# A minibinder for the strand edge and helix of a crAss001_48 related protein

This site asks a binder to solve two chemical problems at once. An exposed β-strand edge needs backbone hydrogen bond partners, while the nonpolar surface between that strand and a neighbouring helix needs covering, all within a rim of charged residues. The target is the crAss001_48 related protein from Limosilactobacillus. All structures and binding outcomes here are computed, with no experiment behind them.

Target sequence: MPIHETLNKFITGIKSGKYQLVASEFSDSQGSLEFNFTVDVLSRADLLERLKKEYQDLTNWCDRLVDFVLTSEFGRLSPEERDVLFNQYDAMSVYQKILRKRIEMTRKRLNEE

Starting binder, 63 residues: RRRRRRRRGRNGRRETLSFRAEGEARARLLDRWREFRAANGPGSTDAAPVLEFLEVIAEVLAQ

A model of the two together, with the target as the first chain:
């Protein structure tokens, strides 16, 4: 393959997170510089695993926040402090919905493979 | 079932970019490579500085 195409593929892949850099090597001998860059190509299965963990972690945080809201400690907070926590929960809920959608899309594509 | 070992994904595919520079291309890259090595060390796997250097290589090849 032309080196320009391969180079652009690596740059794009690393920027997007599809490629994970695992080695770089360099030598300079006989008037020639040589570079070797090695990447792991992250699979759709790897992506699915990462999304599932992120979703589980976020779910745990949401559950902890709900548990705290039910305590007398929460009741002792100022109105402003309580309002911030409700806003935080709303943001986390939107994030949770997005992660669930991404998991569904990734799982579907993995099953098509 | 048949994909249990492949399901790990961790062994996925590995790809290597090999680039070799001689003459004028080497001359253009040498100072930039020395700066990169001094800042990051040989064998760096930090994505940001390596991306920056890959783009330098791309710039040199475009000339």
């Amino acid at each position: 393959m032309p080196i320009h195409e391969t180079l652009n593929k690596f740059i794009t892949g690393i920027k997007s997170g599809k490629y994970q850099l695992v080695a770089s090597e360099f030598s300079d001998s006989q008037g020639s510089l040589e570079f070797n860059f090695t990447v792991d190509v992250l699979s759709r299965a790897d992506l699915l695993e990462r999304l599932k963990k992120e979703y589980q972690d976020l779910t745990n945080w949401c559950d902890r926040l709900v548990d705290f809201v039910l305590t007398s400690e929460f009741g002792r907070l100022s109105p402003e402090e309580r309002d911030v926590l409700f806003n935080q929960y709303d943001a986390m809920s939107v994030y949770q919905k997005i992660l669930r959608k991404r998991i569904e899309m990734t799982r579907k594509r993995l099953n098509e493979e | 079932r048949r994909r249990r070992r492949r399901r790990r994904g961790r062994n996925g595919r590995r790809e290597t970019l090999s680039f070799r520079a001689e003459g004028e291309a080497r001359a253009r890259l040498l100072d930039r490579w020395r700066e990169f090595r001094a800042a990051n060390g040989p064998g760096s796997t930090d994505a940001a500085p390596v991306l920056e250097f890959l783009e330098v290589i791309a710039e040199v090849l475009a000339q």

The binder's second strand pairs with the target's edge from Leu33 to Val41. Its first helix lies over target Phe26, Leu33 and Phe35, and its second helix covers target Leu7, Ile11 and Phe37. Every replacement is made in the binder, and each step is built on and compared with the current lead, the best design so far.

## The paired strand and its flanking helices

Step 1 puts asparagine in place of loop residue Gly9, methionine in place of Trp33 in the first helix and glutamate in place of Leu54 in the second. Computed binding goes down, and the starting design remains the current lead. Leu54 rests against target Leu7, Ile11 and Phe37, whereas glutamate trades these for a salt bridge to target Lys15. Met33 retains the tryptophan's partners and Asn9 only grazes the target, so lost nonpolar cover at 54 is a plausible cause, though not an isolated one.

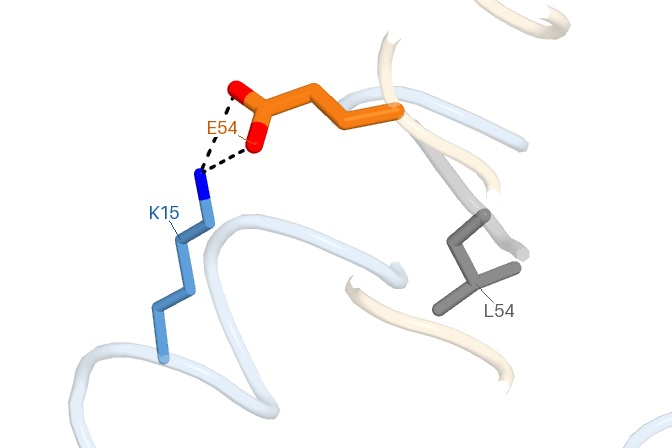
Glutamate (orange) in place of Leu54 (gray, from the old binder laid onto the new pose), with target Lys15 in blue. Here and below, any dashes link polar atoms that lie close in one sampled model; the discussion ignores those that don't recur across predictions.

Step 2 brings arginine in place of Glu15 on the paired strand and leucine in place of Phe53 in the second helix. Predicted binding is essentially unchanged, and neither is kept. Arg15 loses the salt bridge to target Lys9 but preserves the backbone bond to target Val39 and contact with target Phe10 and Val41. Position 53 shifts from target Phe35 to Phe26, perhaps an even exchange of aromatic partners.

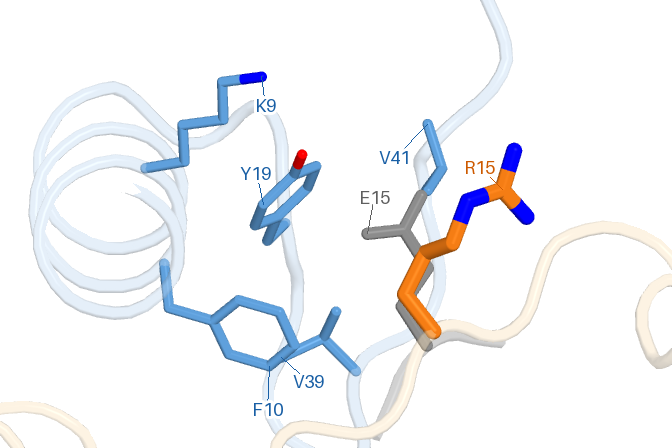
Arginine in place of Glu15, with target Lys9, Phe10, Tyr19, Val39 and Val41.

With valine in place of Arg4 on the first strand and threonine in place of loop residue Ser44, step 3 is a better predicted binder and becomes the current lead. The contacts do not explain why. Position 4 has no steady partner before or after, and Thr44 repeats the serine's backbone hydrogen bond to target Ser24.

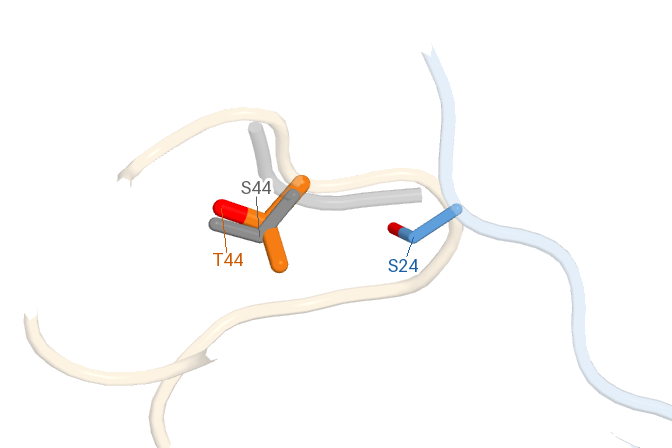
Threonine in place of Ser44, with target Ser24.

Step 4 combines lysine in place of loop residue Arg13 with lysine in place of Leu54 and isoleucine in place of Ala58 in the second helix. Computed binding goes down sharply, and the set is dropped. Lys13 keeps the backbone bond to target Val41 but lacks the hydrogen bond to target Ser43 and salt bridge to target Asp46 that arginine makes in the current lead. Lys54 gives up target Leu7 and Phe37, while Ile58 meets target Leu7 as alanine does. The losses at 13 and 54 could both contribute.

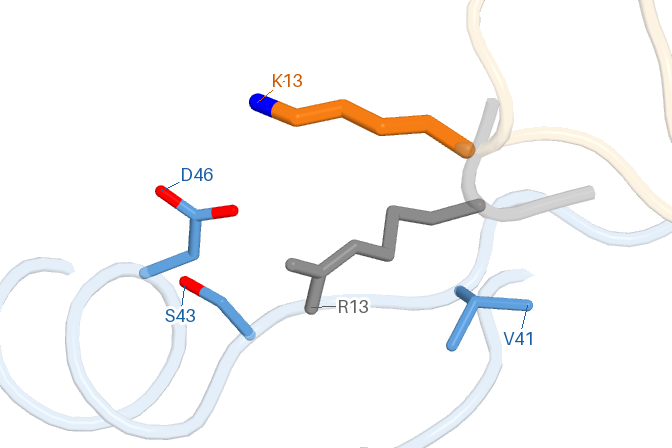
Lysine in place of Arg13, with target Val41, Ser43 and Asp46.

In step 5, valine in place of Leu30 in the first helix and asparagine in place of loop residue Asp46 leave predicted binding about level, so the current lead stands. Both positions only brush the target in these models, before and after, which may be why little changes.

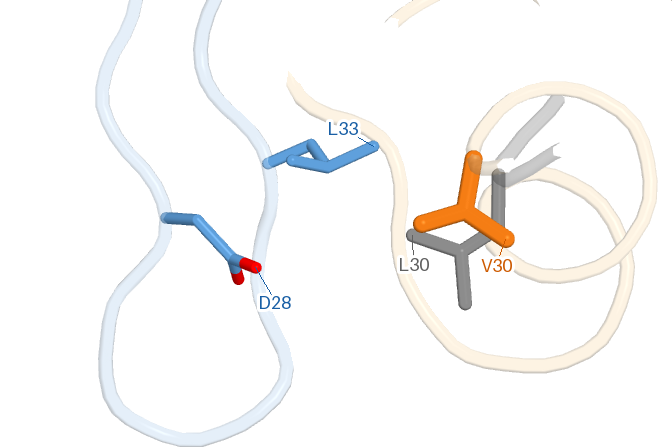
Valine in place of Leu30, with target Asp28 and Leu33.

## The middle of the strand pair

Step 6 places valine in place of Phe19 on the paired strand. The design is predicted to bind more tightly, and Val19 is carried forward. Valine keeps both the backbone bond and the packing with target Phe35 but no longer reaches target Ile3. Binder Val4 now settles against target Ile3 and Leu7, and binder Glu15 hydrogen bonds to target Tyr19. A β-branched residue suits a strand, and its smaller size may let the neighbouring strand fit more closely.

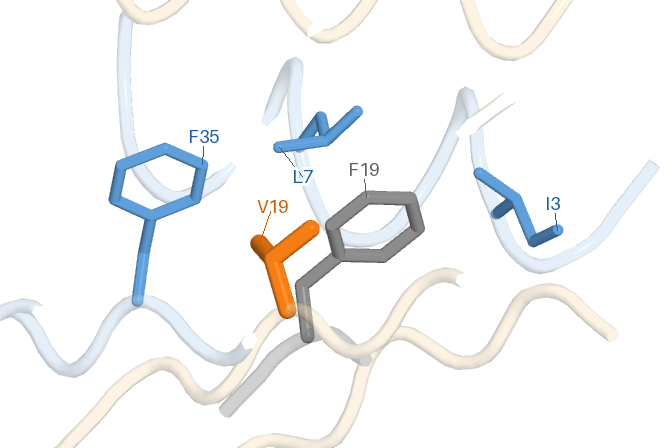
Valine in place of Phe19, with target Ile3, Leu7 and Phe35.

On the same strand, step 7 has lysine in place of Leu17 and leucine in place of Ser18. It is a far poorer predicted binder and is set aside. Lys17 maintains backbone pairing with target Phe37 but loses the packing against it and brings a charge beside target Phe10. Leu18 cannot make the serine's hydrogen bond to target Asn36. Adjacent strand residues point opposite ways, so the pair probably mismatches both the nonpolar and the polar face.

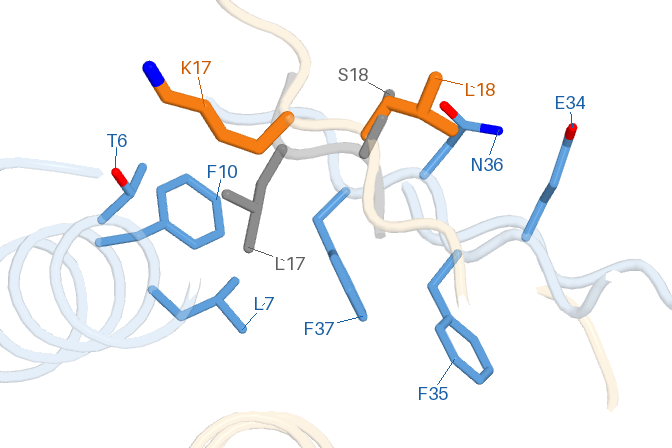
Lysine in place of Leu17 and leucine in place of Ser18, with target residues including Phe10, Asn36 and Phe37.

Step 8 introduces glutamine in place of strand residue Ala21 and leucine in place of loop residue Gly43. Computed binding holds steady, and the current lead stays. Gln21 retains the backbone bond to target Leu33, and Leu43 gains contact with target Ser24, Phe35 and Phe37. Binder Val4 meanwhile leaves the target helix, possibly offsetting that gain.

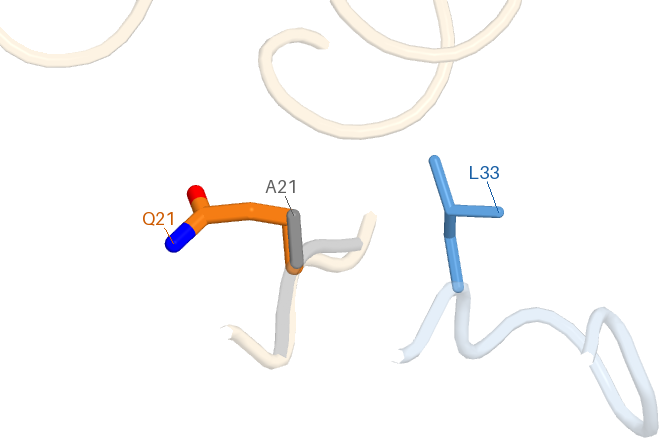
Glutamine in place of Ala21, with target Leu33.

## The second helix and the surface around target Phe35

Step 9, alanine in place of Pro49 in the second helix, leaves predicted binding much the same and is not retained. Neither residue has a lasting contact with the target, consistent with a position outside the interface.

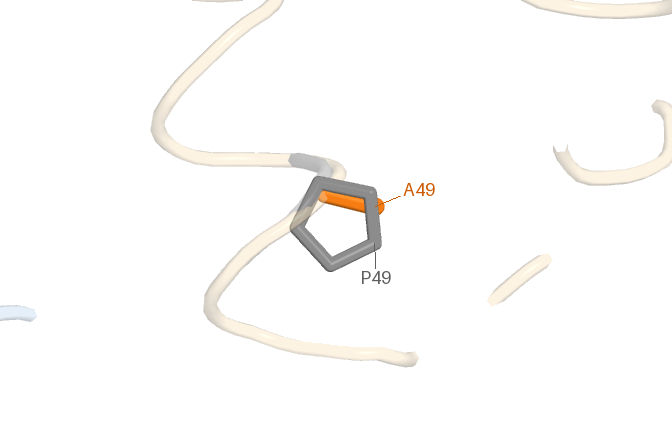
Alanine in place of Pro49, with no target residue near enough to draw.

Further along that helix, step 10 sets aspartate in place of Phe53 and arginine in place of Ala58. Predicted binding is reduced, and both are discarded. Arg58 reaches much further than alanine, lying along target His4, Leu7 and Ile11 and hydrogen bonding to target Asn8. Asp53, however, loses target Phe35. A carboxylate near that aromatic surface may cost more than the new contacts return.

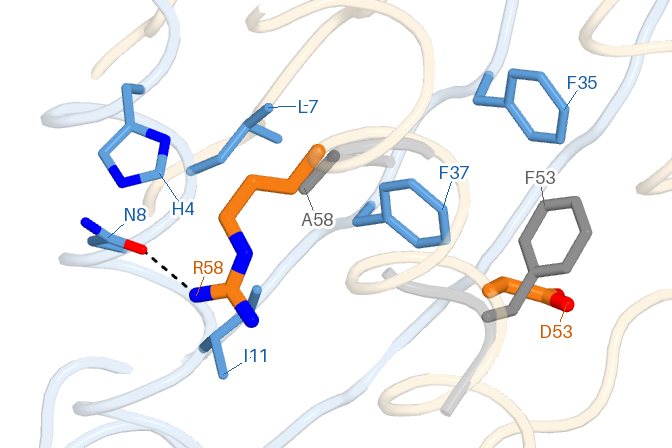
Arginine in place of Ala58 and aspartate in place of Phe53, with target residues including Leu7, Asn8 and Phe35.

With methionine in place of Phe53 and phenylalanine in place of Ile57, a helical turn away, step 11 is predicted to bind more weakly and is not kept. Met53 finds no steady partner. Ile57 spans target Leu7, Phe35 and Phe37, but phenylalanine reaches only Phe35. Both replacements are nonpolar, which suggests that shape matters here too.

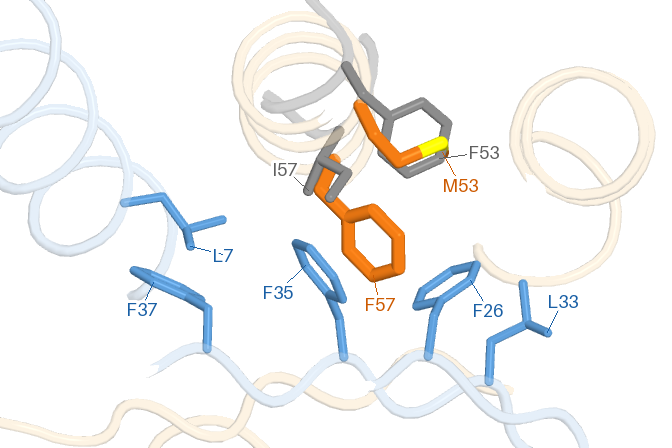
Phenylalanine in place of Ile57 and methionine in place of Phe53, with target residues including Leu7, Phe35 and Phe37.

Step 12 alters the paired strand with alanine in place of Val19 and tryptophan in place of Ala21. Computed binding goes down, leaving the current lead as it is. Backbone bonds survive at both positions, but Ala19 loses the packing with target Phe35 while Trp21 leans on target Leu33 and Phe35. Alanine may be too small, tryptophan too bulky, or both.

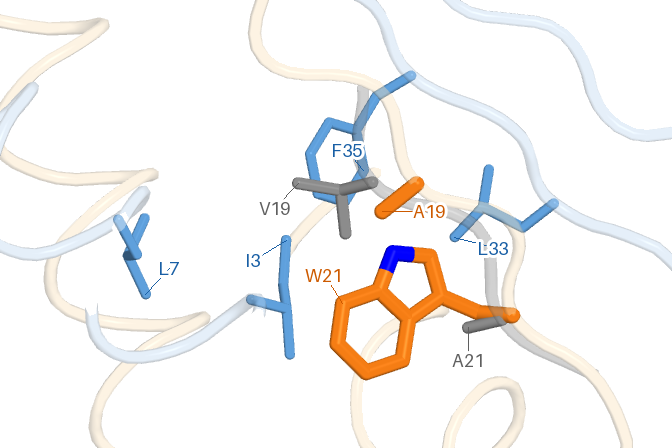
Tryptophan in place of Ala21 and alanine in place of Val19, with target Ile3, Leu7, Leu33 and Phe35.

## Along the target helix

Step 13 has leucine in place of Arg6 on the first strand and, in the loops, asparagine in place of Gly9 and aspartate in place of Gly43. Predicted binding is improved, and all three enter the current lead. Where Arg6 only skims the target, Leu6 nestles against target Lys9 and Phe10, adding nonpolar contact and removing a positive charge near the lysine. Asn9 and Asp43 make only glancing contact, so Leu6 is an appealing explanation, but the step cannot separate the three.

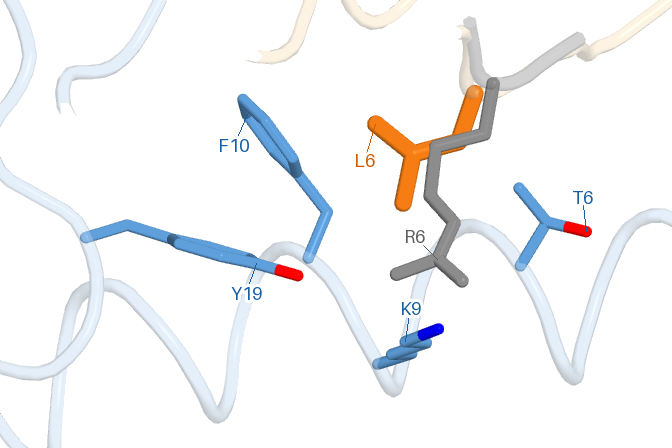
Leucine in place of Arg6, with target Thr6, Lys9, Phe10 and Tyr19.

Glutamine in place of Arg2 on the first strand, step 14, makes no real difference to computed binding and is not adopted. Arginine lies against target Ile3 and glutamine scarcely reaches it, so this peripheral contact seems dispensable.

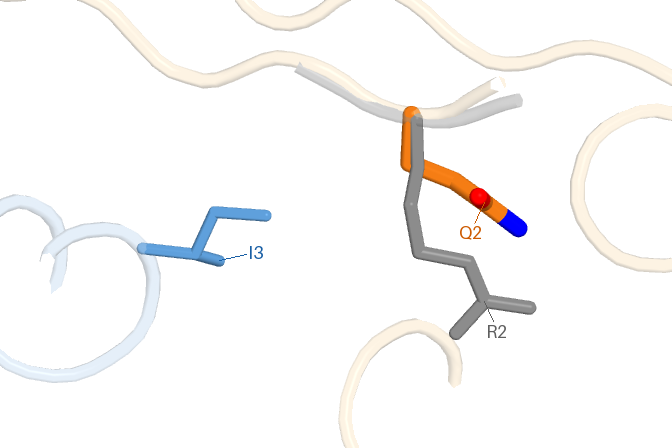
Glutamine in place of Arg2, with target Ile3.

Step 15 puts isoleucine in place of Phe53 and phenylalanine in place of Leu54 in the second helix. The design is predicted to bind much more weakly and is dropped. Ile53 still meets target Phe35, and Phe54 keeps target Ile11 and Phe37 while exchanging target Phe10 for Leu7 and Ile14. These contacts hardly explain so large a fall. The ring may shift the binder, since binder Val4 leaves the target helix and binder Arg8 approaches the like charge of target Lys9.

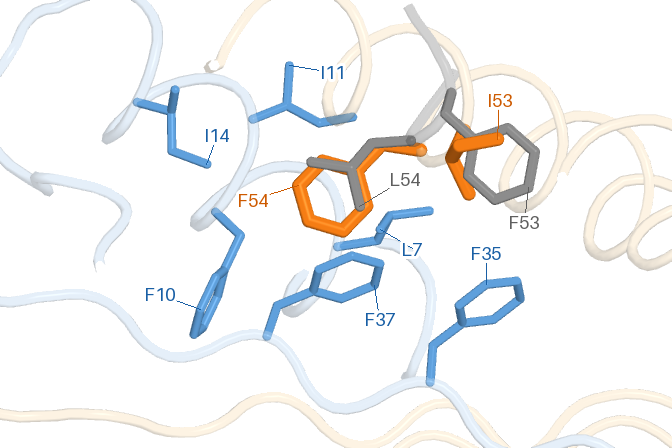
Phenylalanine in place of Leu54 and isoleucine in place of Phe53, with target residues including Phe10, Ile11, Phe35 and Phe37.

## The two ends of the strand edge

In step 16, histidine in place of loop residue Arg13 gives a poorer predicted binder, so arginine stays. The backbone bond to target Val41 persists, but the salt bridge to target Asp46 disappears. Histidine is shorter and mostly neutral, and lysine also misses this bridge in step 4, suggesting that arginine's reach and guanidinium group matter beyond charge alone.

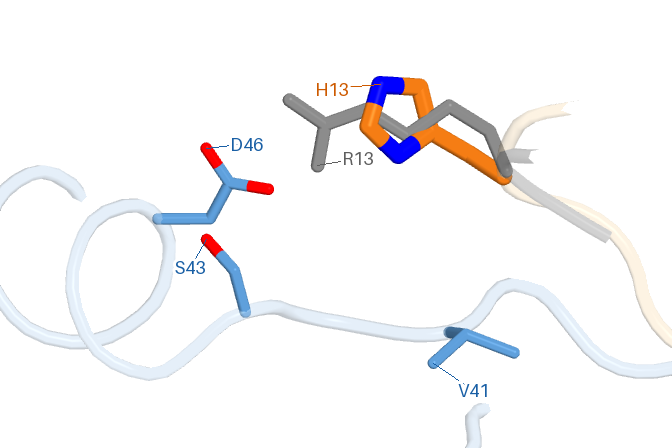
Histidine in place of Arg13, with target Val41, Ser43 and Asp46.

Step 17 pairs phenylalanine in place of strand residue Ala21 with tryptophan in place of Arg26 in the first helix. Predicted binding is greatly reduced, and neither is kept. Phe21 adds contact with target Phe35. Trp26 covers target Gly31, Ser32 and Leu33 as arginine does, but cannot form its salt bridge to target Asp28. The lost charge pair, crowding by the rings, or both may be responsible.

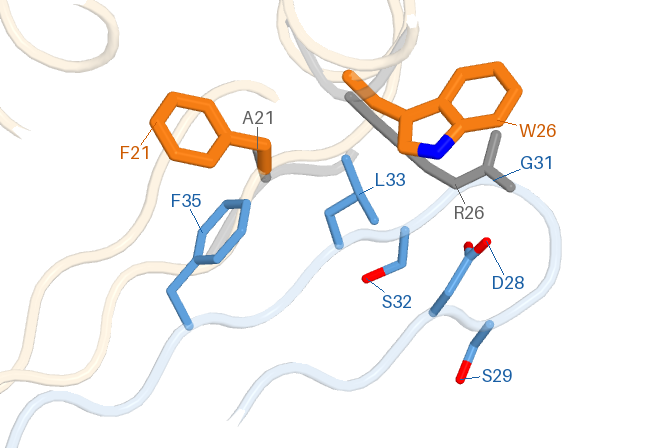
Tryptophan in place of Arg26 and phenylalanine in place of Ala21, with target residues including Asp28, Leu33 and Phe35.

## The whole interface

The best design overall comes from step 13 and carries Val4, Leu6, Asn9, Val19, Asp43 and Thr44. It is a far better predicted binder than the start, and its interface is modelled with confidence.

Final binder: RRRVRLRRNRNGRRETLSVRAEGEARARLLDRWREFRAANGPDTTDAAPVLEFLEVIAEVLAQ

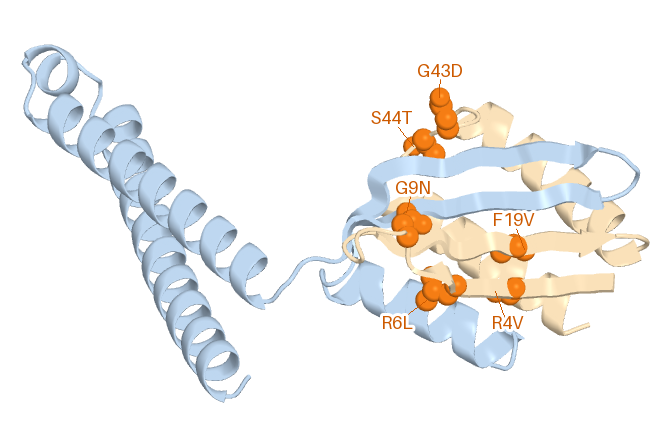
The final complex, with the target pale blue, the binder pale orange and side chains that differ from the start as orange spheres.

The predictions favor a binder whose backbone at positions 13, 15, 17, 19 and 21 pairs with target Val41, Val39, Phe37, Phe35 and Leu33. Along it they favor leucine at 17, a small hydrogen bonding residue at 18 and valine at 19, the only improvement traced to a single replacement. Binder arginines at 13 and 26 meet target Asp46 and Asp28 at either end, with the firmer evidence at 13.

Over the nonpolar surface, they favor medium aliphatic side chains: binder Leu54 and Ile57 around target Phe37, and probably binder Val4 and Leu6 against the target helix. Phenylalanine suits binder position 53, and leucine appears tolerated. Binder positions 2 and 49 accept the changes tried with little predicted effect.

The predictions argue against losing either of those arginine bridges, placing a charge at binder positions 17, 53 or 54, or adding aromatic rings at 21, 54 or 57. Most of these cautions rest on combined replacements and remain inferences, but together they suggest that a close fit serves this site better than added bulk.